# Shaping a nanobody against a DUF2141 protein

The surface covered by this nanobody combines loops, strand edges and helical turns, with charged and oily side chains close together. It belongs to a DUF2141 domain-containing protein from Algoriphagus. All structures and outcomes here are computed, and real binding may differ.

Target: MTFLTLLFSLLLSGLHTSQNQASDLHVQIGETRSDRGKILVLVFDQEEGFPDQVDKAFRKFALSPQNGKAELTLSNLPPGKYAFTVLHDEDGDEKMATNFLGIPTEKYGFSNNPRIYFSPPSFESAAVALDGKPKTIQIKLR

Starting nanobody: EVQLVESGGGLVQAGGSLRLSCVASGIQSSLPSPAWYRQPPGNERDWVATIRRSNIRFADSVKGRFTVSRDNAKNTLYLQMNSLEPEDTATYYCWDFQREIWGQGTLVTVSS

The two are predicted to dock like this:
Amino acid sequence: MTFLTLLFSLLLSGLHTSQNQASDLHVQIGETRSDRGKILVLVFDQEEGFPDQVDKAFRKFALSPQNGKAELTLSNLPPGKYAFTVLHDEDGDEKMATNFLGIPTEKYGFSNNPRIYFSPPSFESAAVALDGKPKTIQIKLR
Amino acid sequence: EVQLVESGGGLVQAGGSLRLSCVASGIQSSLPSPAWYRQPPGNERDWVATIRRSNIRFADSVKGRFTVSRDNAKNTLYLQMNSLEPEDTATYYCWDFQREIWGQGTLVTVSS
Repeated sequence: MTFLTLLFSLLLSGLHTSQNQASDLHVQIGETRSDRGKILVLVFDQEEGFPDQVDKAFRKFALSPQNGKAELTLSNLPPGKYAFTVLHDEDGDEKMATNFLGIPTEKYGFSNNPRIYFSPPSFESAAVALDGKPKTIQIKLR
Repeated sequence: EVQLVESGGGLVQAGGSLRLSCVASGIQSSLPSPAWYRQPPGNERDWVATIRRSNIRFADSVKGRFTVSRDNAKNTLYLQMNSLEPEDTATYYCWDFQREIWGQGTLVTVSS
């Protein structure tokens, strides 16, 4: 019986990144119901204000959908956790439209595409960790 | 148009201290989400500190040695660097996340 199981622990020691290294985060959003209006994006780098307090957001964007999709790139992001709130504001009023039952009628999404039951997702469930390597994420509108 | 201007760089011996300034100028030149970055010679630009309202985060390599303060009346951000090491040698840049602008940088050289 041969013991060849020692070998690969050495290959992992060279893979950690600098804690200081900034990196880019590429965000792909879709699919929208139409190309009308804007895709509004809030970016949070901490739990405070997530998911909807604009004055607590780290960044905000208004993107024009094309072919049911939109993209953005956040450059020079420090290592850390980032969470995204996305709304397709078809009417351009910068507010979530709802039906008579209080249910959102415009598409929305969060980073990591968490399950949503009775309350907004937690920051932790939506958080994307950056560790100094570029990352691409996809946010589904629902 | 807003411009960021760093100053206070220079040559310092290891164990020494320097204070850097970043002045924002121009019409409505507040700094709502500033940061400090640095670029060591021949390397990529590294994050140093992020200032968000009253929340300040530091890169692990500078925690306990660097502090940040600001004077909103002067639109000035400060980086106090203590216990400097040769590895802190870099051009230091001010960055504004909201406007996505860089300053021109100020060179810090730490001799052993």

Numbering is sequential along each chain, without an antibody scheme. Residues belong to the nanobody unless marked as the target's. Each step mutates the template, the best design so far, and is judged against it.

## 1. N55D and F97Y

In CDR2, N55 hydrogen-bonds to target Q46; in CDR3, F97 rests against target F58 and P78. What do N55D and F97Y do together?

Prediction: binding is unchanged, and the template stays. Y97 adds contact with target R59 and L77, while D55 loses its partner and R52 leaves target K56 and F58. Gains and losses may cancel.

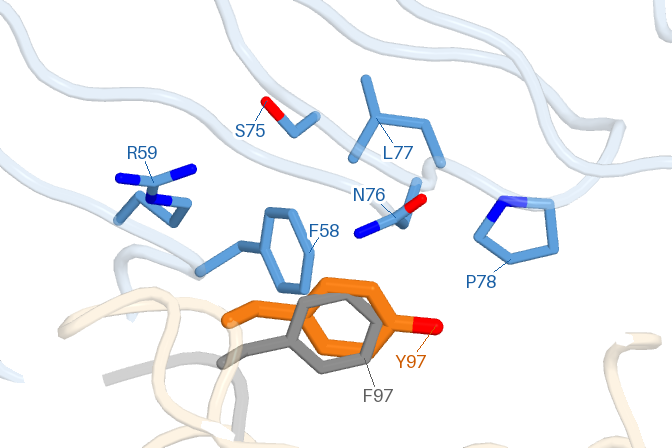
F97Y near target F58, R59 and P78, with the old side chain gray, the new orange and target residues blue. Here and below, any dashes link polar atoms that lie close in one sampled model; the description keeps to bonds found in a majority of the models.

## 2. R53H and N55H

R53 grazes target D55, and N55 bonds to target Q46. How do R53H and N55H fare?

Prediction: the pair is harmless, but is not kept. H53 hydrogen-bonds to the backbone of target D55 while H55 only brushes target Q46, perhaps an even trade.

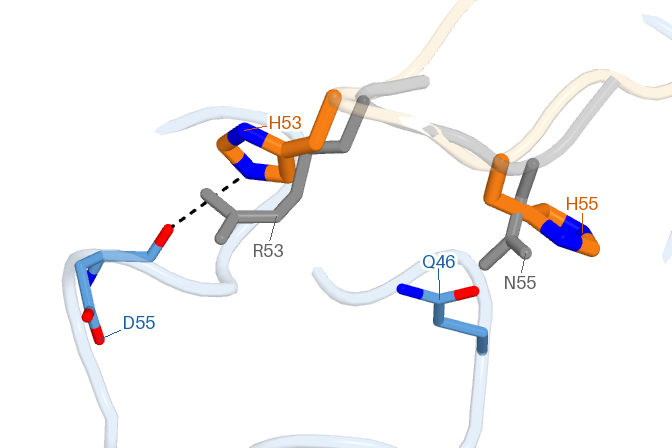
R53H and N55H with target Q46 and D55.

## 3. S30G and R52N

S30 in CDR1 has no lasting contact. R52 forms a salt bridge with target D45, touches target F58 and bonds to the backbone of target K56. What follows from S30G with R52N?

Prediction: binding is improved, and this becomes the template. N52 hydrogen-bonds to target D45 and still touches target F58, while N55 gains a bond to target D45. A shorter side chain may let CDR2 settle closer. G30 makes no steady contact but could alter its loop, so neither mutation earns sole credit.

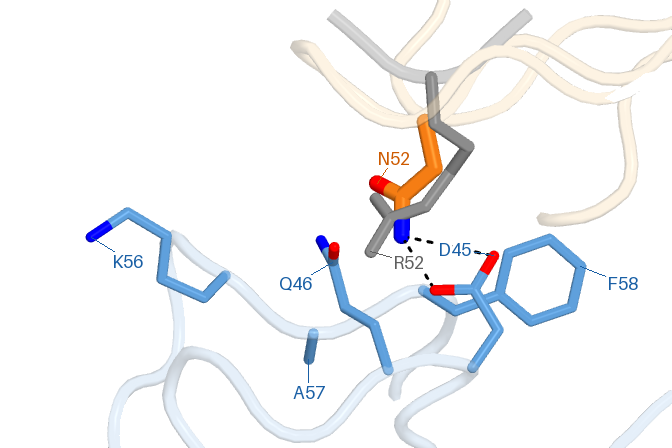
R52N near target D45, K56 and F58.

## 4. F97L

F97 now lies against target F58, R59, L77 and P78, with a backbone hydrogen bond to target R59. What happens with F97L?

Prediction: binding is greatly reduced. Leucine keeps the backbone bond but no longer nestles against target R59 and L77, and S33 and N52 lose contacts with target F58. The site seems to need a broad, flat ring.

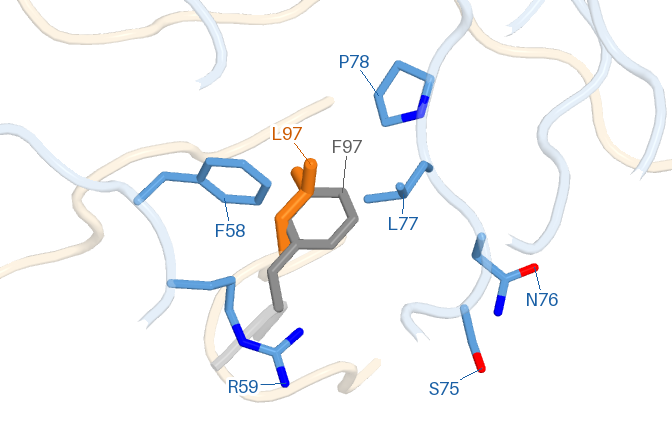
F97L among target F58, R59, L77 and P78.

## 5. R53S

In this template, R53 hydrogen-bonds to the backbone of target D55. What does R53S change?

Prediction: the mutation is harmless, and the template stands. Serine makes the same bond, so arginine's length and charge appear dispensable.

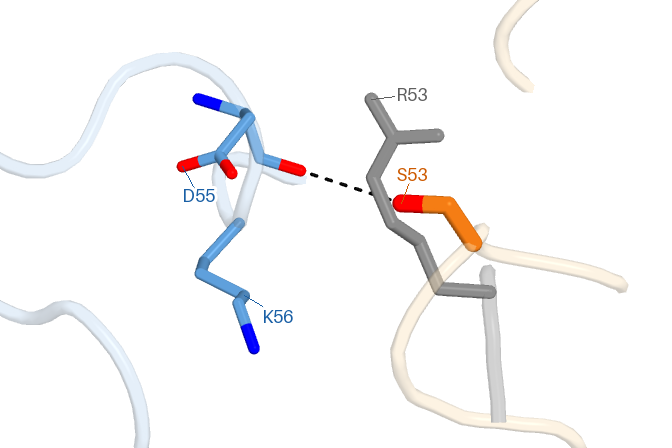
R53S beside target D55 and K56.

## 6. S33F

S33 in CDR1 touches target F58 and hydrogen-bonds to its backbone. How does S33F compare?

Prediction: binding is reduced. Phenylalanine still touches target F58, but the hydrogen bond goes, as do contacts from F97 and Q98. The ring probably crowds this spot.

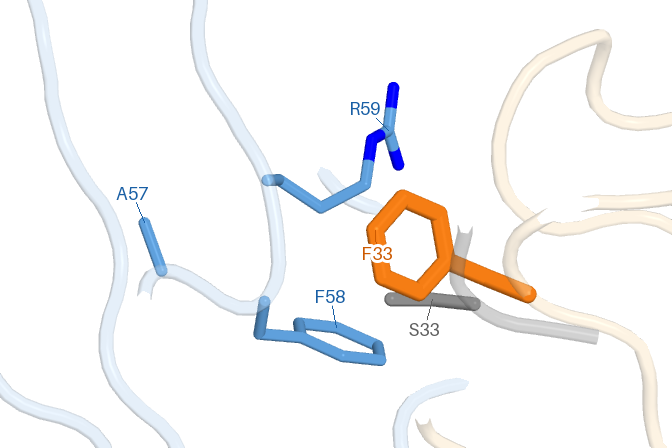
S33F near target A57, F58 and R59.

## 7. E100D

E100 in CDR3 forms a salt bridge with target R59 and hydrogen-bonds to the side chain and backbone of target S75. What comes of E100D?

Prediction: it is very harmful, and the nanobody cannot be placed reliably. Aspartate keeps the charge but is one carbon shorter, so it may be unable to reach both partners.

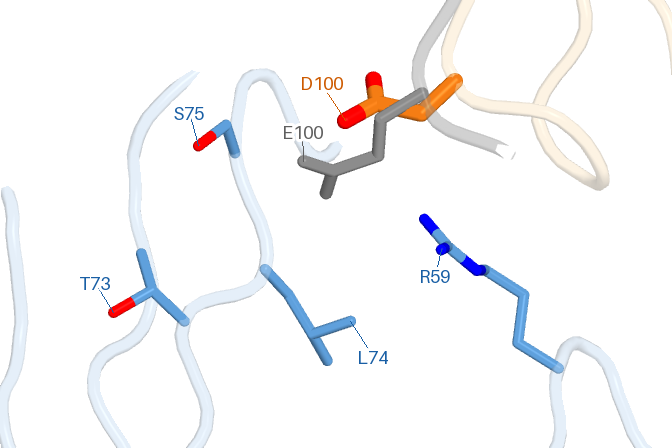
E100D near target R59 and S75.

## 8. Q98G

Q98 in CDR3 hydrogen-bonds to the backbone of target K60. What is the effect of Q98G?

Prediction: binding is reduced. That bond disappears, and W95 and E100 lose contacts with target S75. Glycine may loosen the loop that positions them.

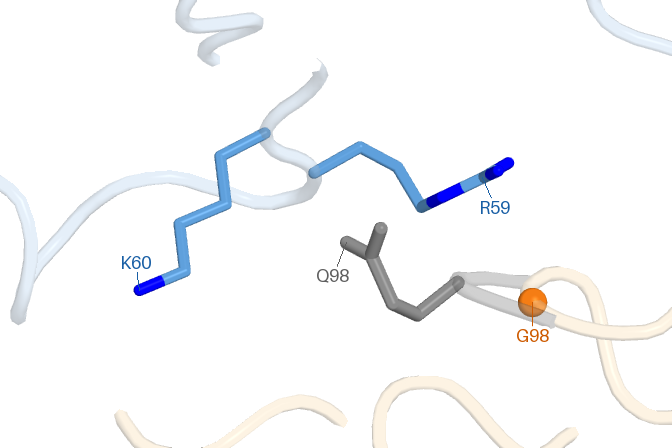
Q98G with target R59 and K60.

## 9. R57E

R57 in CDR2 hydrogen-bonds to the backbone of target P79. Where does R57E lead?

Prediction: binding is sharply reduced. E57 finds no lasting partner. Proline's backbone offers only a carbonyl, which arginine can donate to and charged glutamate cannot, a likely reason for the loss.

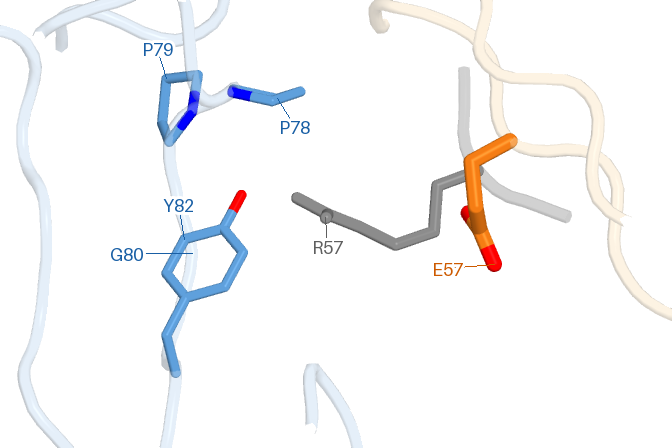
R57E near target P78, P79 and G80.

## 10. R57K and F97I

R57 bonds to target P79, and F97 covers the patch around target F58 and P78. What about R57K with F97I?

Prediction: the combination is very harmful, leaving no trustworthy model of the complex. Losing the ring could suffice, as step 4 suggests, so lysine's own effect is unknown.

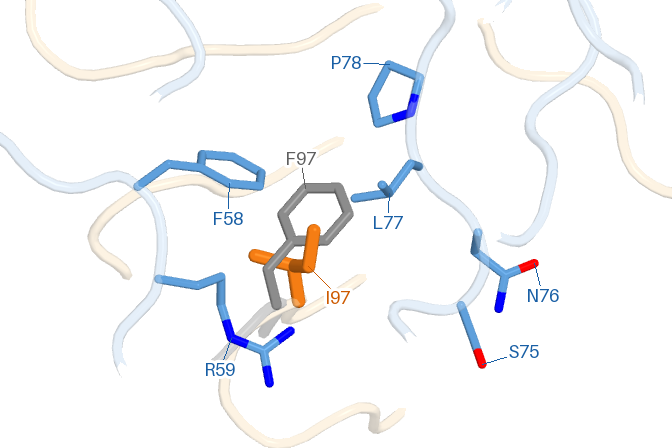
F97I among target F58, R59, L77 and P78.

## 11. S33D

S33 meets target F58 through both packing and a backbone hydrogen bond. How does S33D do?

Prediction: the mutation is harmful. Aspartate loses the bond and only skims target F58, and N55 loses contacts too. A charge probably sits poorly beside this aromatic residue.

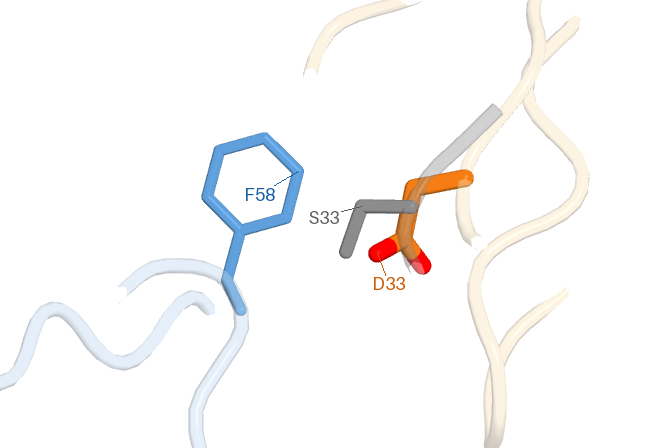
S33D beside target F58.

## 12. S54Q and E100D

S54 in CDR2 brushes target E48, while E100 links target R59 and S75. What results from S54Q with E100D?

Prediction: binding is greatly reduced, and the docking is uncertain. E100D did this alone, so we learn little about S54Q beyond its failure to compensate.

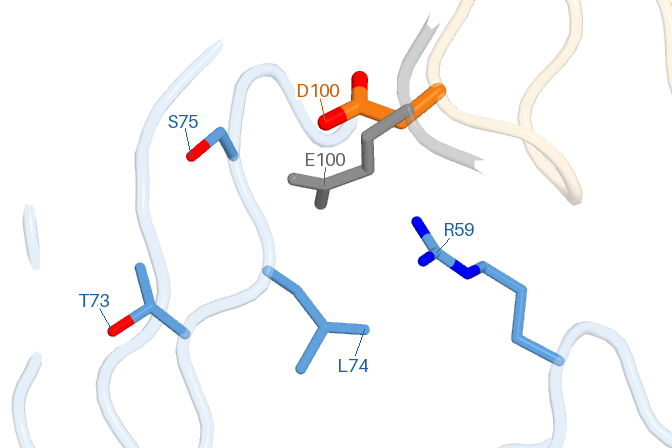
E100D with target R59, L74 and S75.

## 13. R57Y and E100M

R57 bonds to target P79, and E100 to target R59 and S75. How do R57Y and E100M perform?

Prediction: together they are very harmful, and no dependable arrangement emerges. Methionine has length but cannot form a salt bridge. That may matter, though R57Y could share the blame.

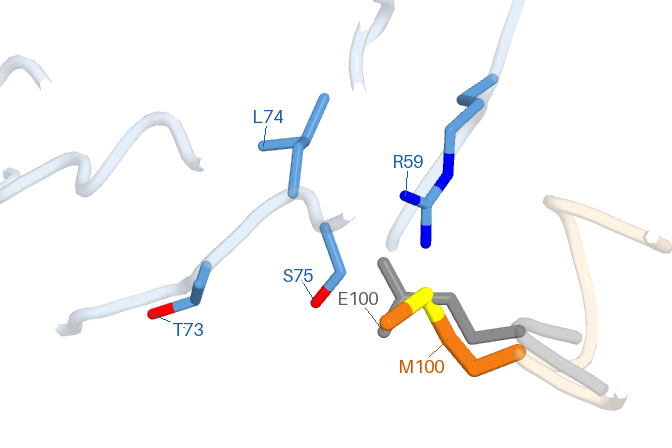
E100M near target R59 and S75, with the variant laid onto the earlier design's pose.

## 14. S54T

S54 sits just within reach of target E48. What does S54T bring?

Prediction: binding is unchanged, so the template remains. Threonine hydrogen-bonds to target Q46 and E48, but such bonds may merely replace ones to water.

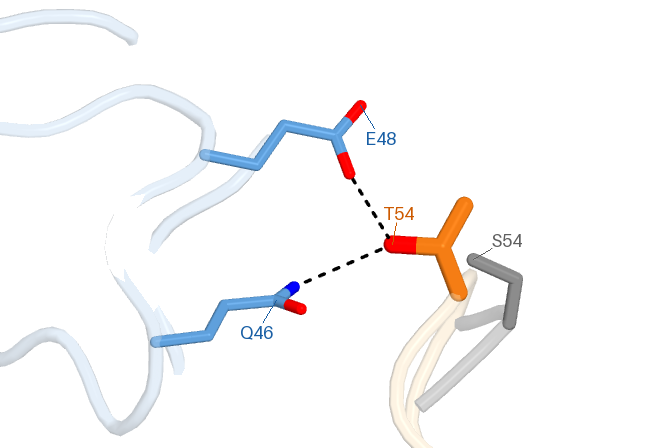
S54T with target Q46 and E48.

## 15. S33N and R57Y

S33 bonds to the backbone of target F58, and R57 to that of target P79. What happens with S33N and R57Y?

Prediction: binding is much reduced. N33 preserves serine's contacts, whereas Y57 leaves target P79 for target Q46, and N52 and N55 lose contacts. R57Y is the likelier cause, although it is not tested alone.

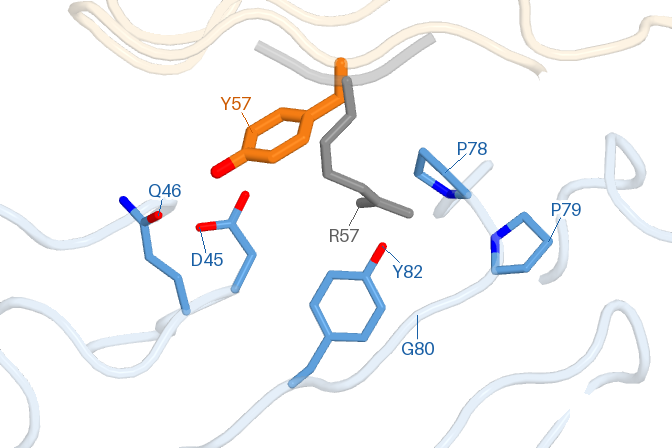
R57Y near target Q46 and P79.

## 16. F97Y

F97 contacts target F58, R59, L77 and P78. What does F97Y do by itself on this template?

Prediction: it is harmful. Tyrosine keeps these contacts and adds a hydrogen bond to the backbone of target N76, so the contacts do not explain the loss. The neutral result in step 1 involved another template and a second mutation.

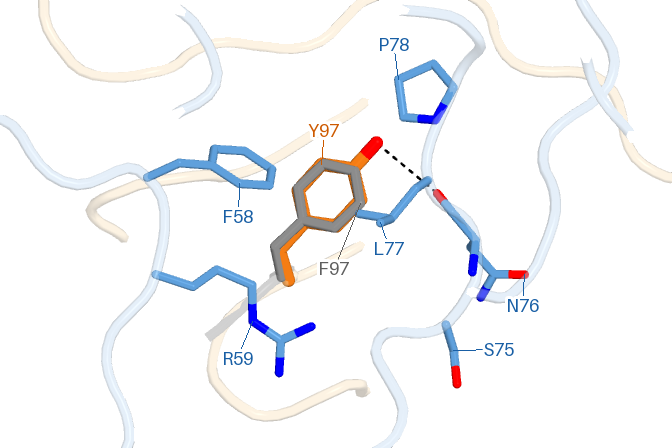
F97Y among target F58, N76, L77 and P78.

## 17. N52G and R53Y

N52 bonds to target D45 and touches target F58; R53 bonds to the backbone of target D55. How do N52G and R53Y fare?

Prediction: binding is reduced. G52 holds no steady contact, and Y53 only grazes target D55. Position 53 has tolerated other residues, which points toward N52G without ruling out the tyrosine.

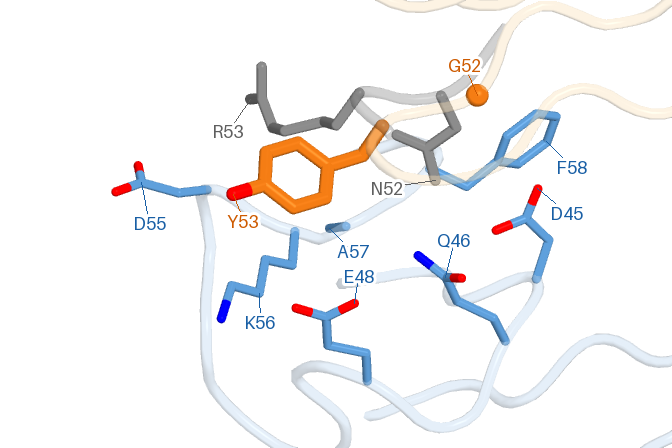
N52G and R53Y near target D45, D55 and F58.

## 18. S33T

S33 lies against target F58 and bonds to its backbone. What is the effect of S33T?

Prediction: the mutation is helpful and is carried forward. Threonine keeps both contacts, and its extra methyl may fit more snugly or steady the loop. N55 switches its bond from target D45 to target Q46, but it also does so with S33F, so the switch alone is an unlikely explanation.

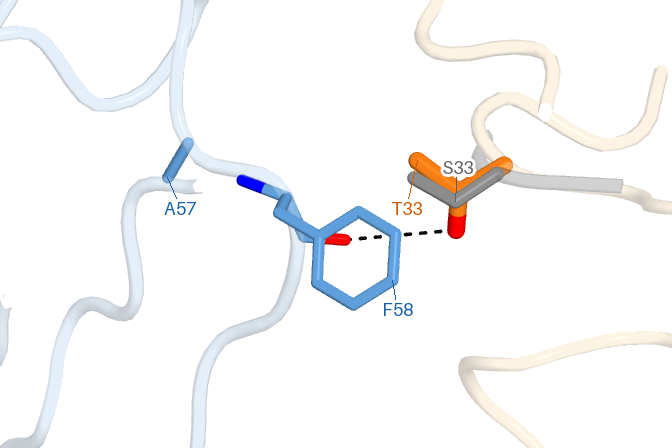
S33T beside target A57 and F58.

## What this target wants

The best design carries S30G, S33T and R52N. Its interface is modelled with confidence, and its predicted binding is greatly improved over the start.

Final nanobody: EVQLVESGGGLVQAGGSLRLSCVASGIQSGLPTPAWYRQPPGNERDWVATINRSNIRFADSVKGRFTVSRDNAKNTLYLQMNSLEPEDTATYYCWDFQREIWGQGTLVTVSS

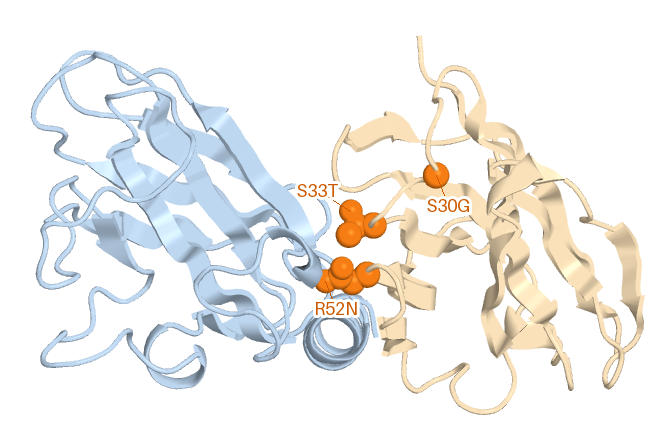
The final complex, with the target pale blue, the nanobody pale orange and the side chains that differ from the start as orange spheres.

The predictions favor phenylalanine at 97 against target F58, R59, L77 and P78, glutamate at 100 spanning target R59 and S75, and arginine at 57 reaching the backbone of target P79. They prefer a small, neutral hydrogen-bonding residue at 33, threonine above all, and glutamine over glycine at 98. Asparagine at 52 suits target D45, though its gain comes together with S30G. Positions 53 and 54 are more forgiving, and Y37, W47, W95 and W102 add contacts along target S75 to P78, untested by mutation.

The same predictions argue against shortening E100, reversing the charge at 57, putting a large ring or an acid at 33, and removing or hydroxylating the ring at 97. An extra hydrogen bond is no guarantee of better predicted binding.